User: The target is phosphinothricin N-acetyltransferase from Bacillota: MRKFRLATEADAGAIAAIYAPYVMTPITFDTEAPTASDFAGRIAELQQTYPFLVAEVDGKIVGYAYAHRFRERAAYQWGAELSIYLVRDYHRRGTGRALYEALLKILKRQGFRMAYGCITVPNPASVALHEKLGFRPVGVLRSAGWKGGAWHDVMWLERRLGAGTGAPTPIVPIGEIGVSDILDAYRED
The starting design is a 64-residue minibinder: MTDEERARDEELLRRLQEEEGYELTPEETFAFLIYMGIYGDPEKVVDYARGYVRRKKAEQAAAQ

Predicted structure:
């Protein structure tokens, strides 16, 4: 049985364990693995505004996806950057696509206008995932980060979440919006 | 990922360990298998992993 739900701080240990192997690779630019305590703080902080989702299979967390502030200056606040991490066995099972679909629907309901992805390239699996979800490449920042004795390129991707060019409404924080109908649609028995 | 792709990736890491005289931890093995599974060229991931291993060996030698 697969289900999606909002993360809680109690999930931080499992989330840290999923993330830690990625820190050895350029898939993330973190150079030190965040602790469970670090993730507990991140979950609490992000969920003042943004969705942070976990995927459970048979009661075990197999992946997570969340949104965070795109850029610091206030004019950017209607854009959100997405991140996703799965345990190896759940790559190529559609779980990542389903998590991101749920996340995008929630962000749209909250009033966000743009979603962004930022991925280290080459990463054909992640590029394909983003394109299937309606993102399109914006461009590649060459030599964007130094890690593991090498320079790495980063691709930015974008997806529009709403129509129109009018003024945005204030973002509805994740704790003030109903999401169970969205999340329940991705349940698999 | 096919069984053939999985076996190939695991063999590449086994050879790296023999060539470098370094035993990957379970966490290191898992990390590089993840990276191979999503990268389009597993030999490039082996090159990255070799750089990592050599840096770890240098760090261990300096700490002694």
């Amino acid at each position: 049985m697969r289900k999606f739900r909002l993360a809680t701080e109690a999930d931080a240990g499992a989330i840290a364990a999923i993330y830690a192997p990625y820190v050895m690779t350029p898939i993330t630019f973190d150079t030190e693995a965040p602790t469970a305590s670090d993730f507990a703080g991140r979950i609490a902080e992000l969920q003042q505004t943004y969705p942070f989702l976990v995927a459970e299979v048979d009661g075990k967390i197999v992946g997570y996806a969340y949104a965070h502030r795109f850029r610091e200056r206030a004019a950017y606040q209607w854009g959100a950057e997405l991140s996703i991490y799965l345990v190896r066995d759940y790559h190529r099972r559609g779980t990542g696509r389903a998590l991101y679909e749920a996340l995008l629907k929630i962000l749209k309901r909250q009033g966000f206008r743009m979603a962004y992805g930022c991925i280290t390239v080459p990463n054909p699996a992640s590029v394909a995932l983003h394109e299937k979800l309606g993102f399109r490449p914006v461009g590649v920042l060459r030599s964007a980060g130094w890690k593991g004795g090498a320079w790495h390129d980063v691709m930015w991707l974008e997806r529009r979440l709403g129509a129109g060019t009018g003024a945005p409404t204030p973002i509805v924080p994740i704790g003030e919006i109903g999401v169970s109908d969205i999340l329940d649609a991705y349940r698999e028995d | 990922m096919t069984d053939e792709e999985r076996a190939r990736d695991e063999e590449l890491l086994r050879r790296l360990q023999e060539e470098e005289g370094y035993e990957l931890t379970p966490e290191e093995t898992f990390a590089f298998l993840i990276y191979m599974g999503i990268y389009g060229d597993p030999e490039k991931v082996v090159d990255y992993a070799r750089g990592y291993v050599r840096r770890k060996k240098a760090e261990q030698a300096a700490a002694q």
How does it sit on the target?

Model: All structures and outcomes here are computed rather than measured, with each effect drawn from comparing predicted interfaces.

The binder's second helix supplies most of the contact. Its Glu28, Phe30, Ala31 and Ile34 lie along the target helix bearing Pro21, Tyr22 and Met24, while its Tyr35 covers the target loop from Thr25 to Ile27. From the third helix, binder Tyr48 and Arg55 reach target Gly148. Each variant builds on the working design, meaning the best so far.

User: What happens with E28Y in the second helix and R55T in the third?

Model: The variant is predicted to bind worse, so the starting design stays. Binder Glu28 rests against target Met24, and binder Arg55 hydrogen-bonds to the backbone of target Gly148. Threonine is probably too short to keep that bond, but the variant has no reliable pose, and neither mutation is isolated.

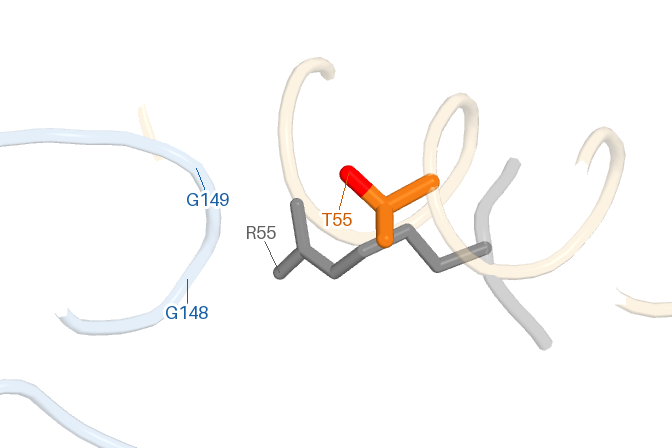
R55T beside target Gly148 and Gly149, with the old side chain gray, the new one orange and target residues blue. Here and below, any dashes link polar atoms that lie close in one sampled model; a bond that most other predictions lack is treated as absent in the text.

User: What about I34L, in the second helix?

Model: It comes out about level in the prediction and is not kept. Like isoleucine, leucine touches target Tyr22 and Arg88, and it adds Pro21. Binder Asp9 and Leu33 also gain polar contacts with target Arg88, yet these additions bring no clear benefit.

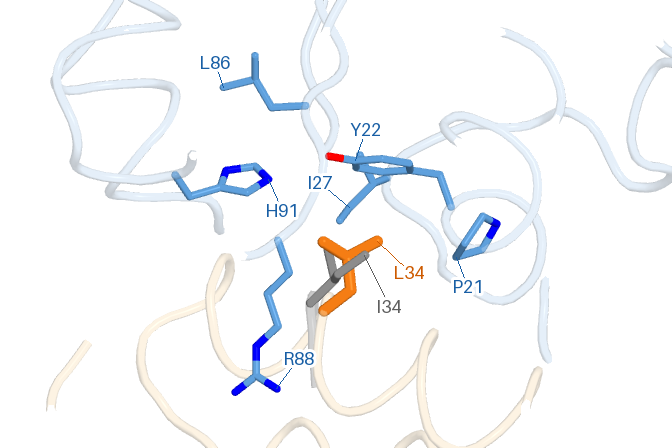
I34L among target Pro21, Tyr22 and Arg88.

User: And Y35T, one position along?

Model: It is computed to be unfavorable, so tyrosine stays. The ring spans target Thr25, Pro26 and Ile27, whereas the threonine variant cannot be placed with confidence. A short, branched side chain likely covers too little of this loop.

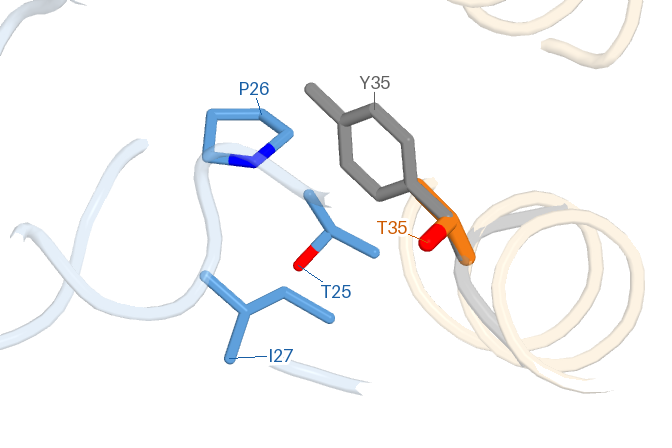
Y35T against target Thr25, Pro26 and Ile27.

User: How do E27F and I34V fare together in that helix?

Model: Predicted binding is about the same, and neither is adopted. Binder Glu27 only grazes target Pro21 and Met24, while phenylalanine lies against both and Ala20. Valine keeps target Tyr22 but trades Arg88 for Pro21. A gain and a loss may cancel, or both mutations may be neutral.

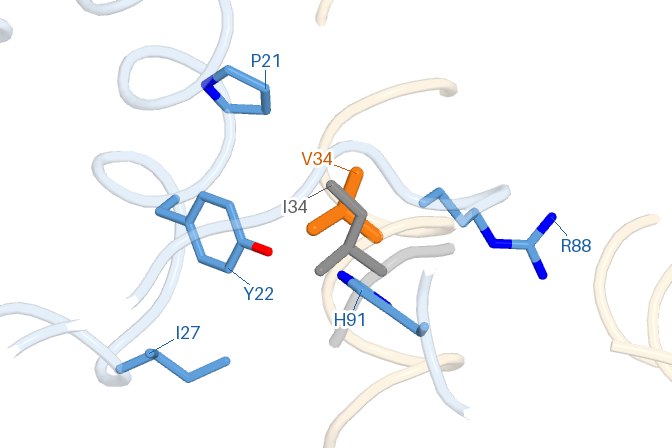
I34V near target Pro21, Tyr22 and Arg88.

User: What does I38A do, late in the second helix?

Model: It is predicted to bind far better and becomes the working design. Isoleucine touches target Ile27 and His91, while alanine retains only Ile27. The contacts alone do not explain the gain. Possibly the branched side chain crowds this spot, and alanine, which also favors helices, lets the binder settle.

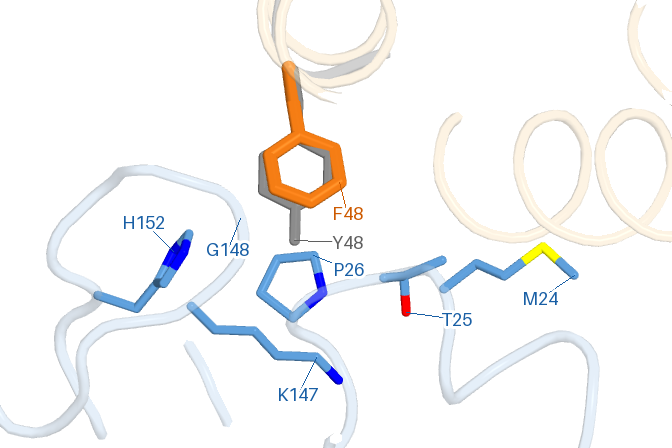
""

Model: Before I38A in the sequence of variants comes A31I with Y48F, made on the starting design. That pair comes out behind in the prediction and is dropped. Binder Ala31 nestles against target Pro21 and Met24, and binder Tyr48 meets target Thr25, Pro26, Gly148 and His152. The variant has no dependable pose, so either added bulk or the missing hydroxyl could be responsible.

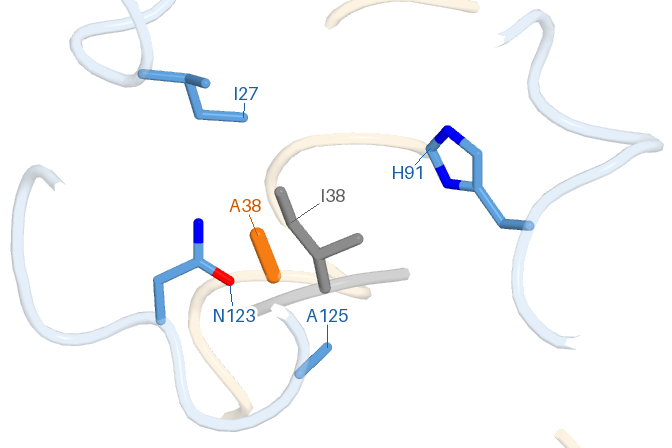
I38A near target Ile27, His91 and Ala125.

User: With Ala38 in place, what about E27K and R55P?

Model: The pair is predicted to bind worse and is set aside. Lysine touches target Met24 just as glutamate does, but proline loses the arginine's contact with target Gly148. Proline also tends to disrupt helices, making it a plausible cause, though it is not tested alone.

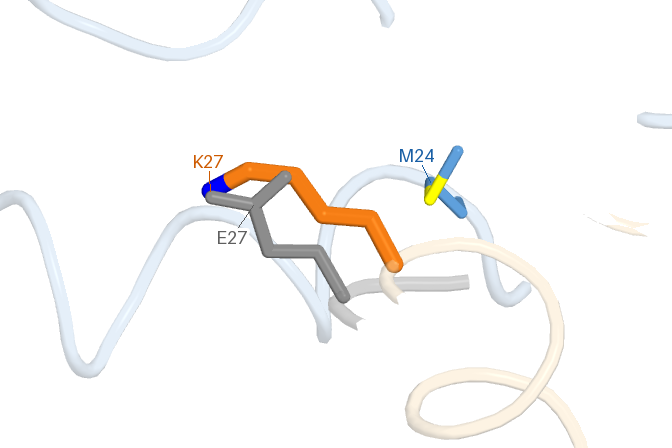
E27K beside target Met24.

User: How does Y48E, in the third helix, compare?

Model: It comes out far behind in the prediction, and tyrosine remains. The ring lies on target Pro26 and Gly148, while glutamate leaves the binder's placement uncertain. Those target residues offer a surface for a flat ring but no charge to pair with a carboxylate, which may explain the loss.

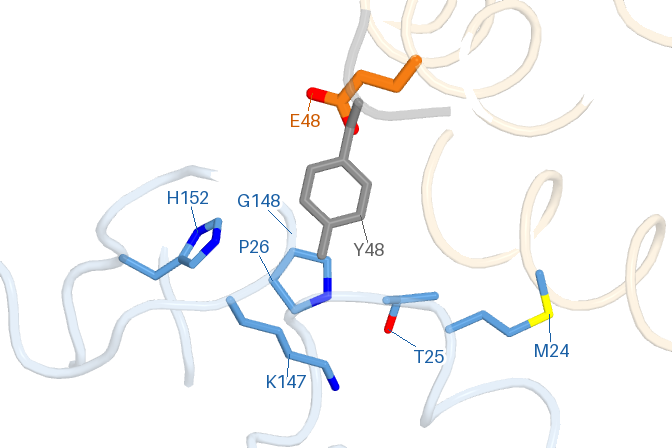
Y48E near target Pro26, Lys147 and Gly148.

User: And E27L, early in the second helix?

Model: It is computed to be favorable and joins the working design. Glutamate reaches only target Met24, whereas leucine covers Ala20, Pro21 and Met24. Binder Ile34 also picks up target Pro21. This nonpolar patch appears to suit a hydrophobic side chain better than a charged one.

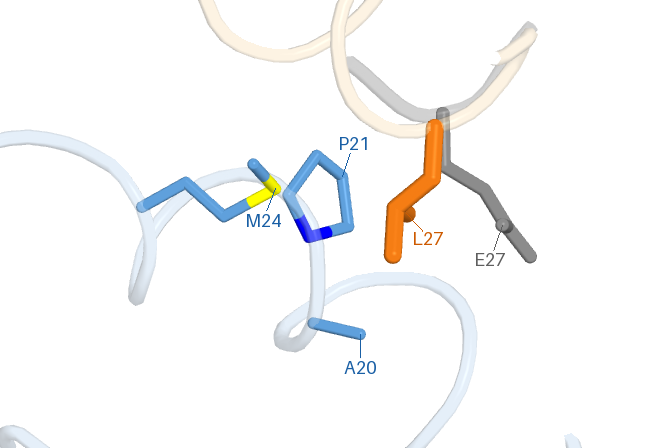
E27L against target Ala20, Pro21 and Met24.

User: What if A31I is combined with A38I?

Model: That variant is predicted to bind far worse, so both alanines stay. Binder Ala31 sits against target Pro21 and Met24, and binder Ala38 against target Ile27. With isoleucines, no trustworthy pose emerges. Reversing the favorable I38A probably contributes, but the share due to A31I is unknown.

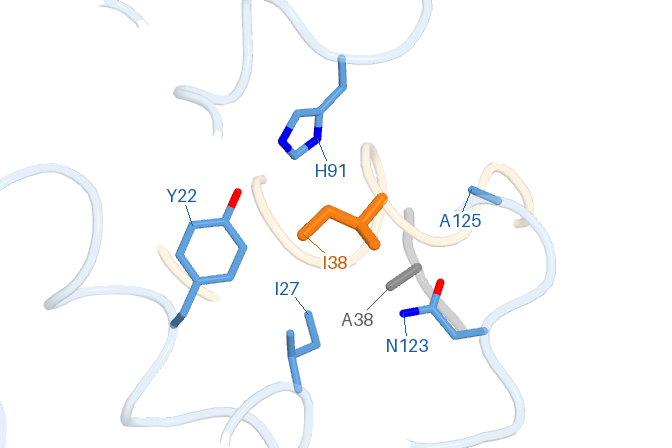
A38I among target Tyr22, Ile27 and His91.

User: What does Y48L give?

Model: It comes out behind in the prediction and is not retained. Leucine fails to hold the ring's contacts with target Pro26 and Gly148, and binder Arg55 also slips off Gly148. A new salt bridge from binder Glu10 to target Arg88 does not compensate. Hydrophobic character alone seems insufficient here.

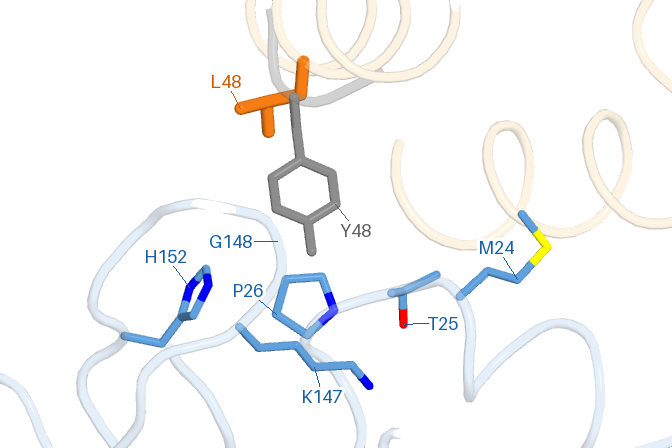
Y48L near target Pro26, Gly148 and His152.

User: How about F30T with Y39T, both in the second helix?

Model: The variant is predicted to bind better, and both mutations enter the working design. Binder Thr30 rests on target Pro21, which phenylalanine only brushes. Binder Thr39 merely skims target Pro122 and Pro124, where tyrosine lies against Pro122. A backbone hydrogen bond also forms between binder Ala38 and target Ala125. Smaller side chains may let the helix approach more closely, though neither mutation can be credited alone.

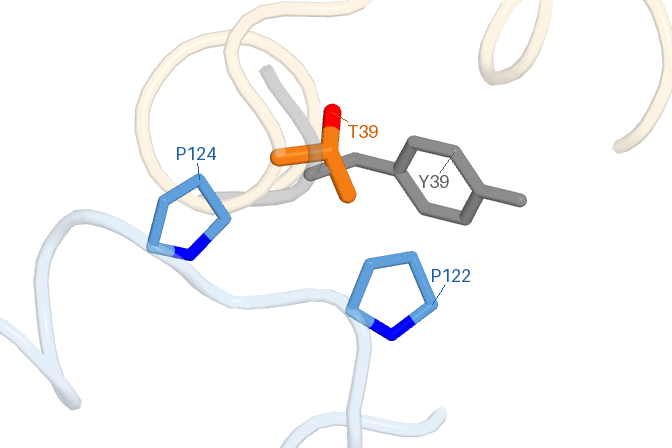
Y39T beside target Pro122 and Pro124.

User: And K44R, in the third helix?

Model: Computed binding is essentially unchanged, so lysine stays. Arginine leans on target Pro122, which lysine hardly reaches. The charge is the same, and the added contact seems to matter little.

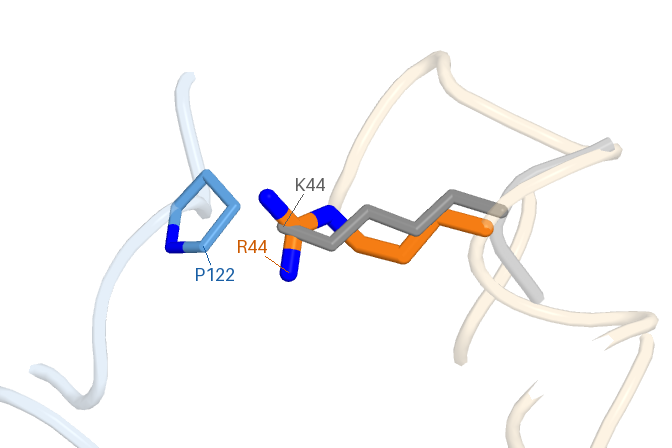
K44R beside target Pro122.

User: What is the effect of Y48A?

Model: It is computed to be unfavorable and is discarded. Alanine loses target Pro26 and Gly148, and binder Arg55 loses its hydrogen bond to the latter. As with leucine, this suggests that the tyrosine helps hold the third helix against the target.

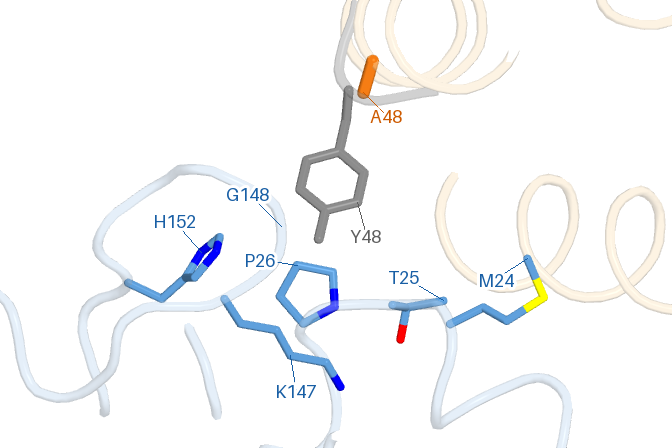
Y48A near target Pro26, Gly148 and His152.

User: What about A31Y, in the second helix?

Model: It is predicted to bind far worse, and alanine stays. Tyrosine still touches target Pro21 and Met24, but binder Leu27 loses its whole patch on target Ala20, Pro21 and Met24. The large ring probably displaces its neighbor one helical turn away.

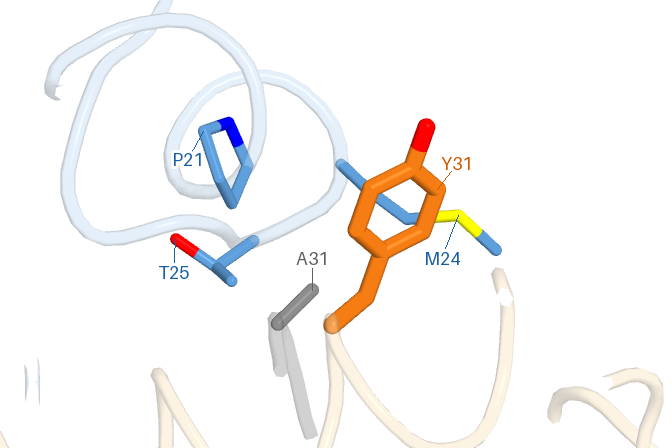
A31Y against target Pro21, Met24 and Thr25.

User: How does the nearby charge reversal E28K fare?

Model: It comes out behind in the prediction and is left out. Lysine keeps the glutamate's contact with target Met24, but binder Leu27 and Tyr52 both lose theirs. The cost may lie in disturbed packing around that methionine.

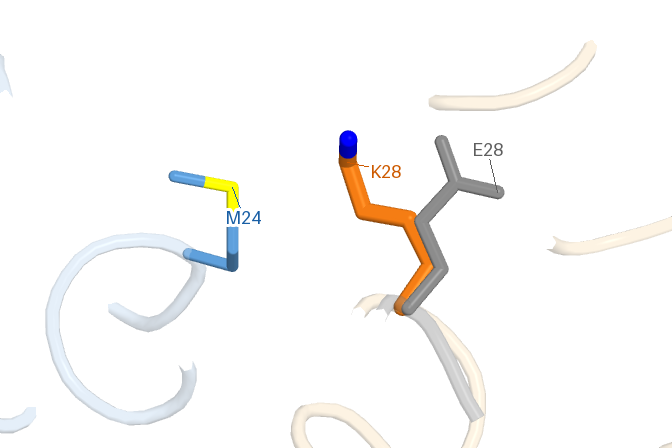
E28K beside target Met24.

User: And E28K together with F32R, a turn along the helix?

Model: The pair is predicted to bind worse than the working design, which stands. Lysine again touches target Met24, and arginine hydrogen-bonds to the backbone of that residue, which phenylalanine only grazes. Further contacts appear, including binder Tyr48 with target Thr25, so the contacts do not explain the result. E28K is unfavorable alone and may contribute here too.

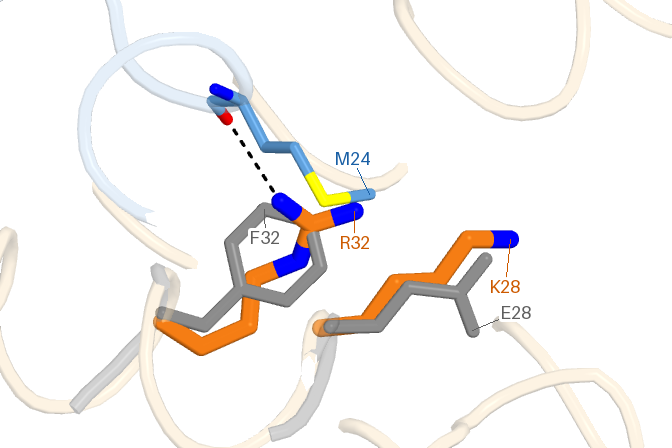
E28K and F32R around target Met24.

User: What happens with A38F and Y48L?

Model: They are computed to be strongly unfavorable, and neither is kept. Phenylalanine reaches target Ile27, Thr120 and Asn123, but the alanine's backbone bond to target Ala125 disappears. Leucine gives up target Pro26 and Gly148, and binder Arg55 detaches as well. Y48L alone costs less in an earlier design, suggesting that bulk at binder position 38 adds to the penalty.

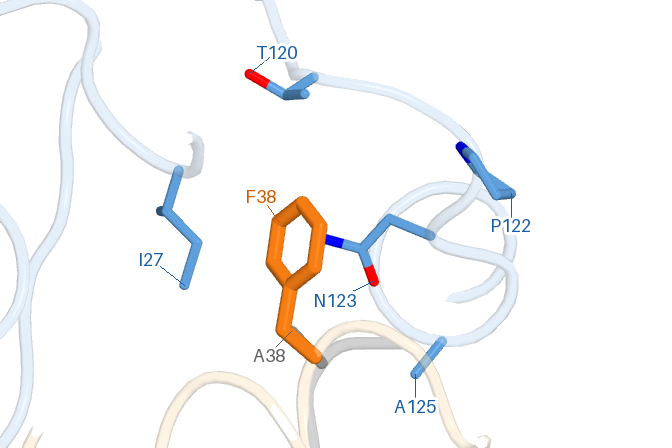
A38F among target Ile27, Thr120, Asn123 and Ala125.

User: Which design is best overall?

Model: The one carrying E27L, F30T, I38A and Y39T, which has a confidently modelled interface and is predicted to bind far better than the start: MTDEERARDEELLRRLQEEEGYELTPLETTAFLIYMGATGDPEKVVDYARGYVRRKKAEQAAAQ

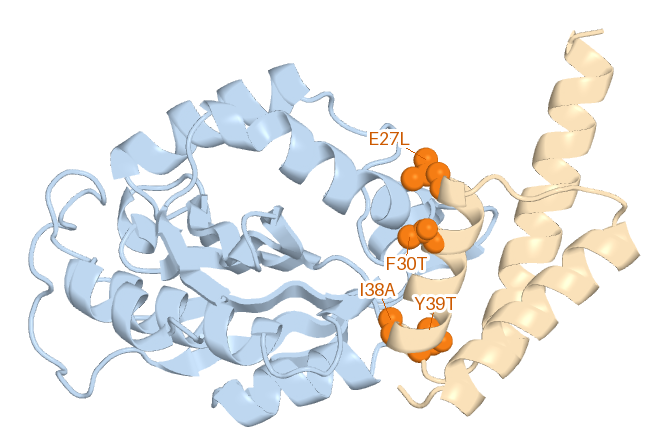
The final complex, with the target pale blue, the binder pale orange and side chains that differ from the start as orange spheres.

User: What does this target want from a binder?

Model: The predictions favor a helix lying close against target Ala20 to Ile27. On the binder, that means hydrophobic Leu27 over target Ala20, Pro21 and Met24, small Ala31 beside it, and small Ala38 where the backbone approaches target Ala125. Binder Thr30 and Thr39 are favored as a pair, and position 34 accepts isoleucine or leucine.

They also favor keeping binder Tyr35 and Tyr48 on the loops around target Pro26 and Gly148, with binder Arg55 bonding to the Gly148 backbone. The binder changes to avoid are bulk at positions 31 and 38, nonaromatic replacements for those two tyrosines, and lysine in place of Glu28.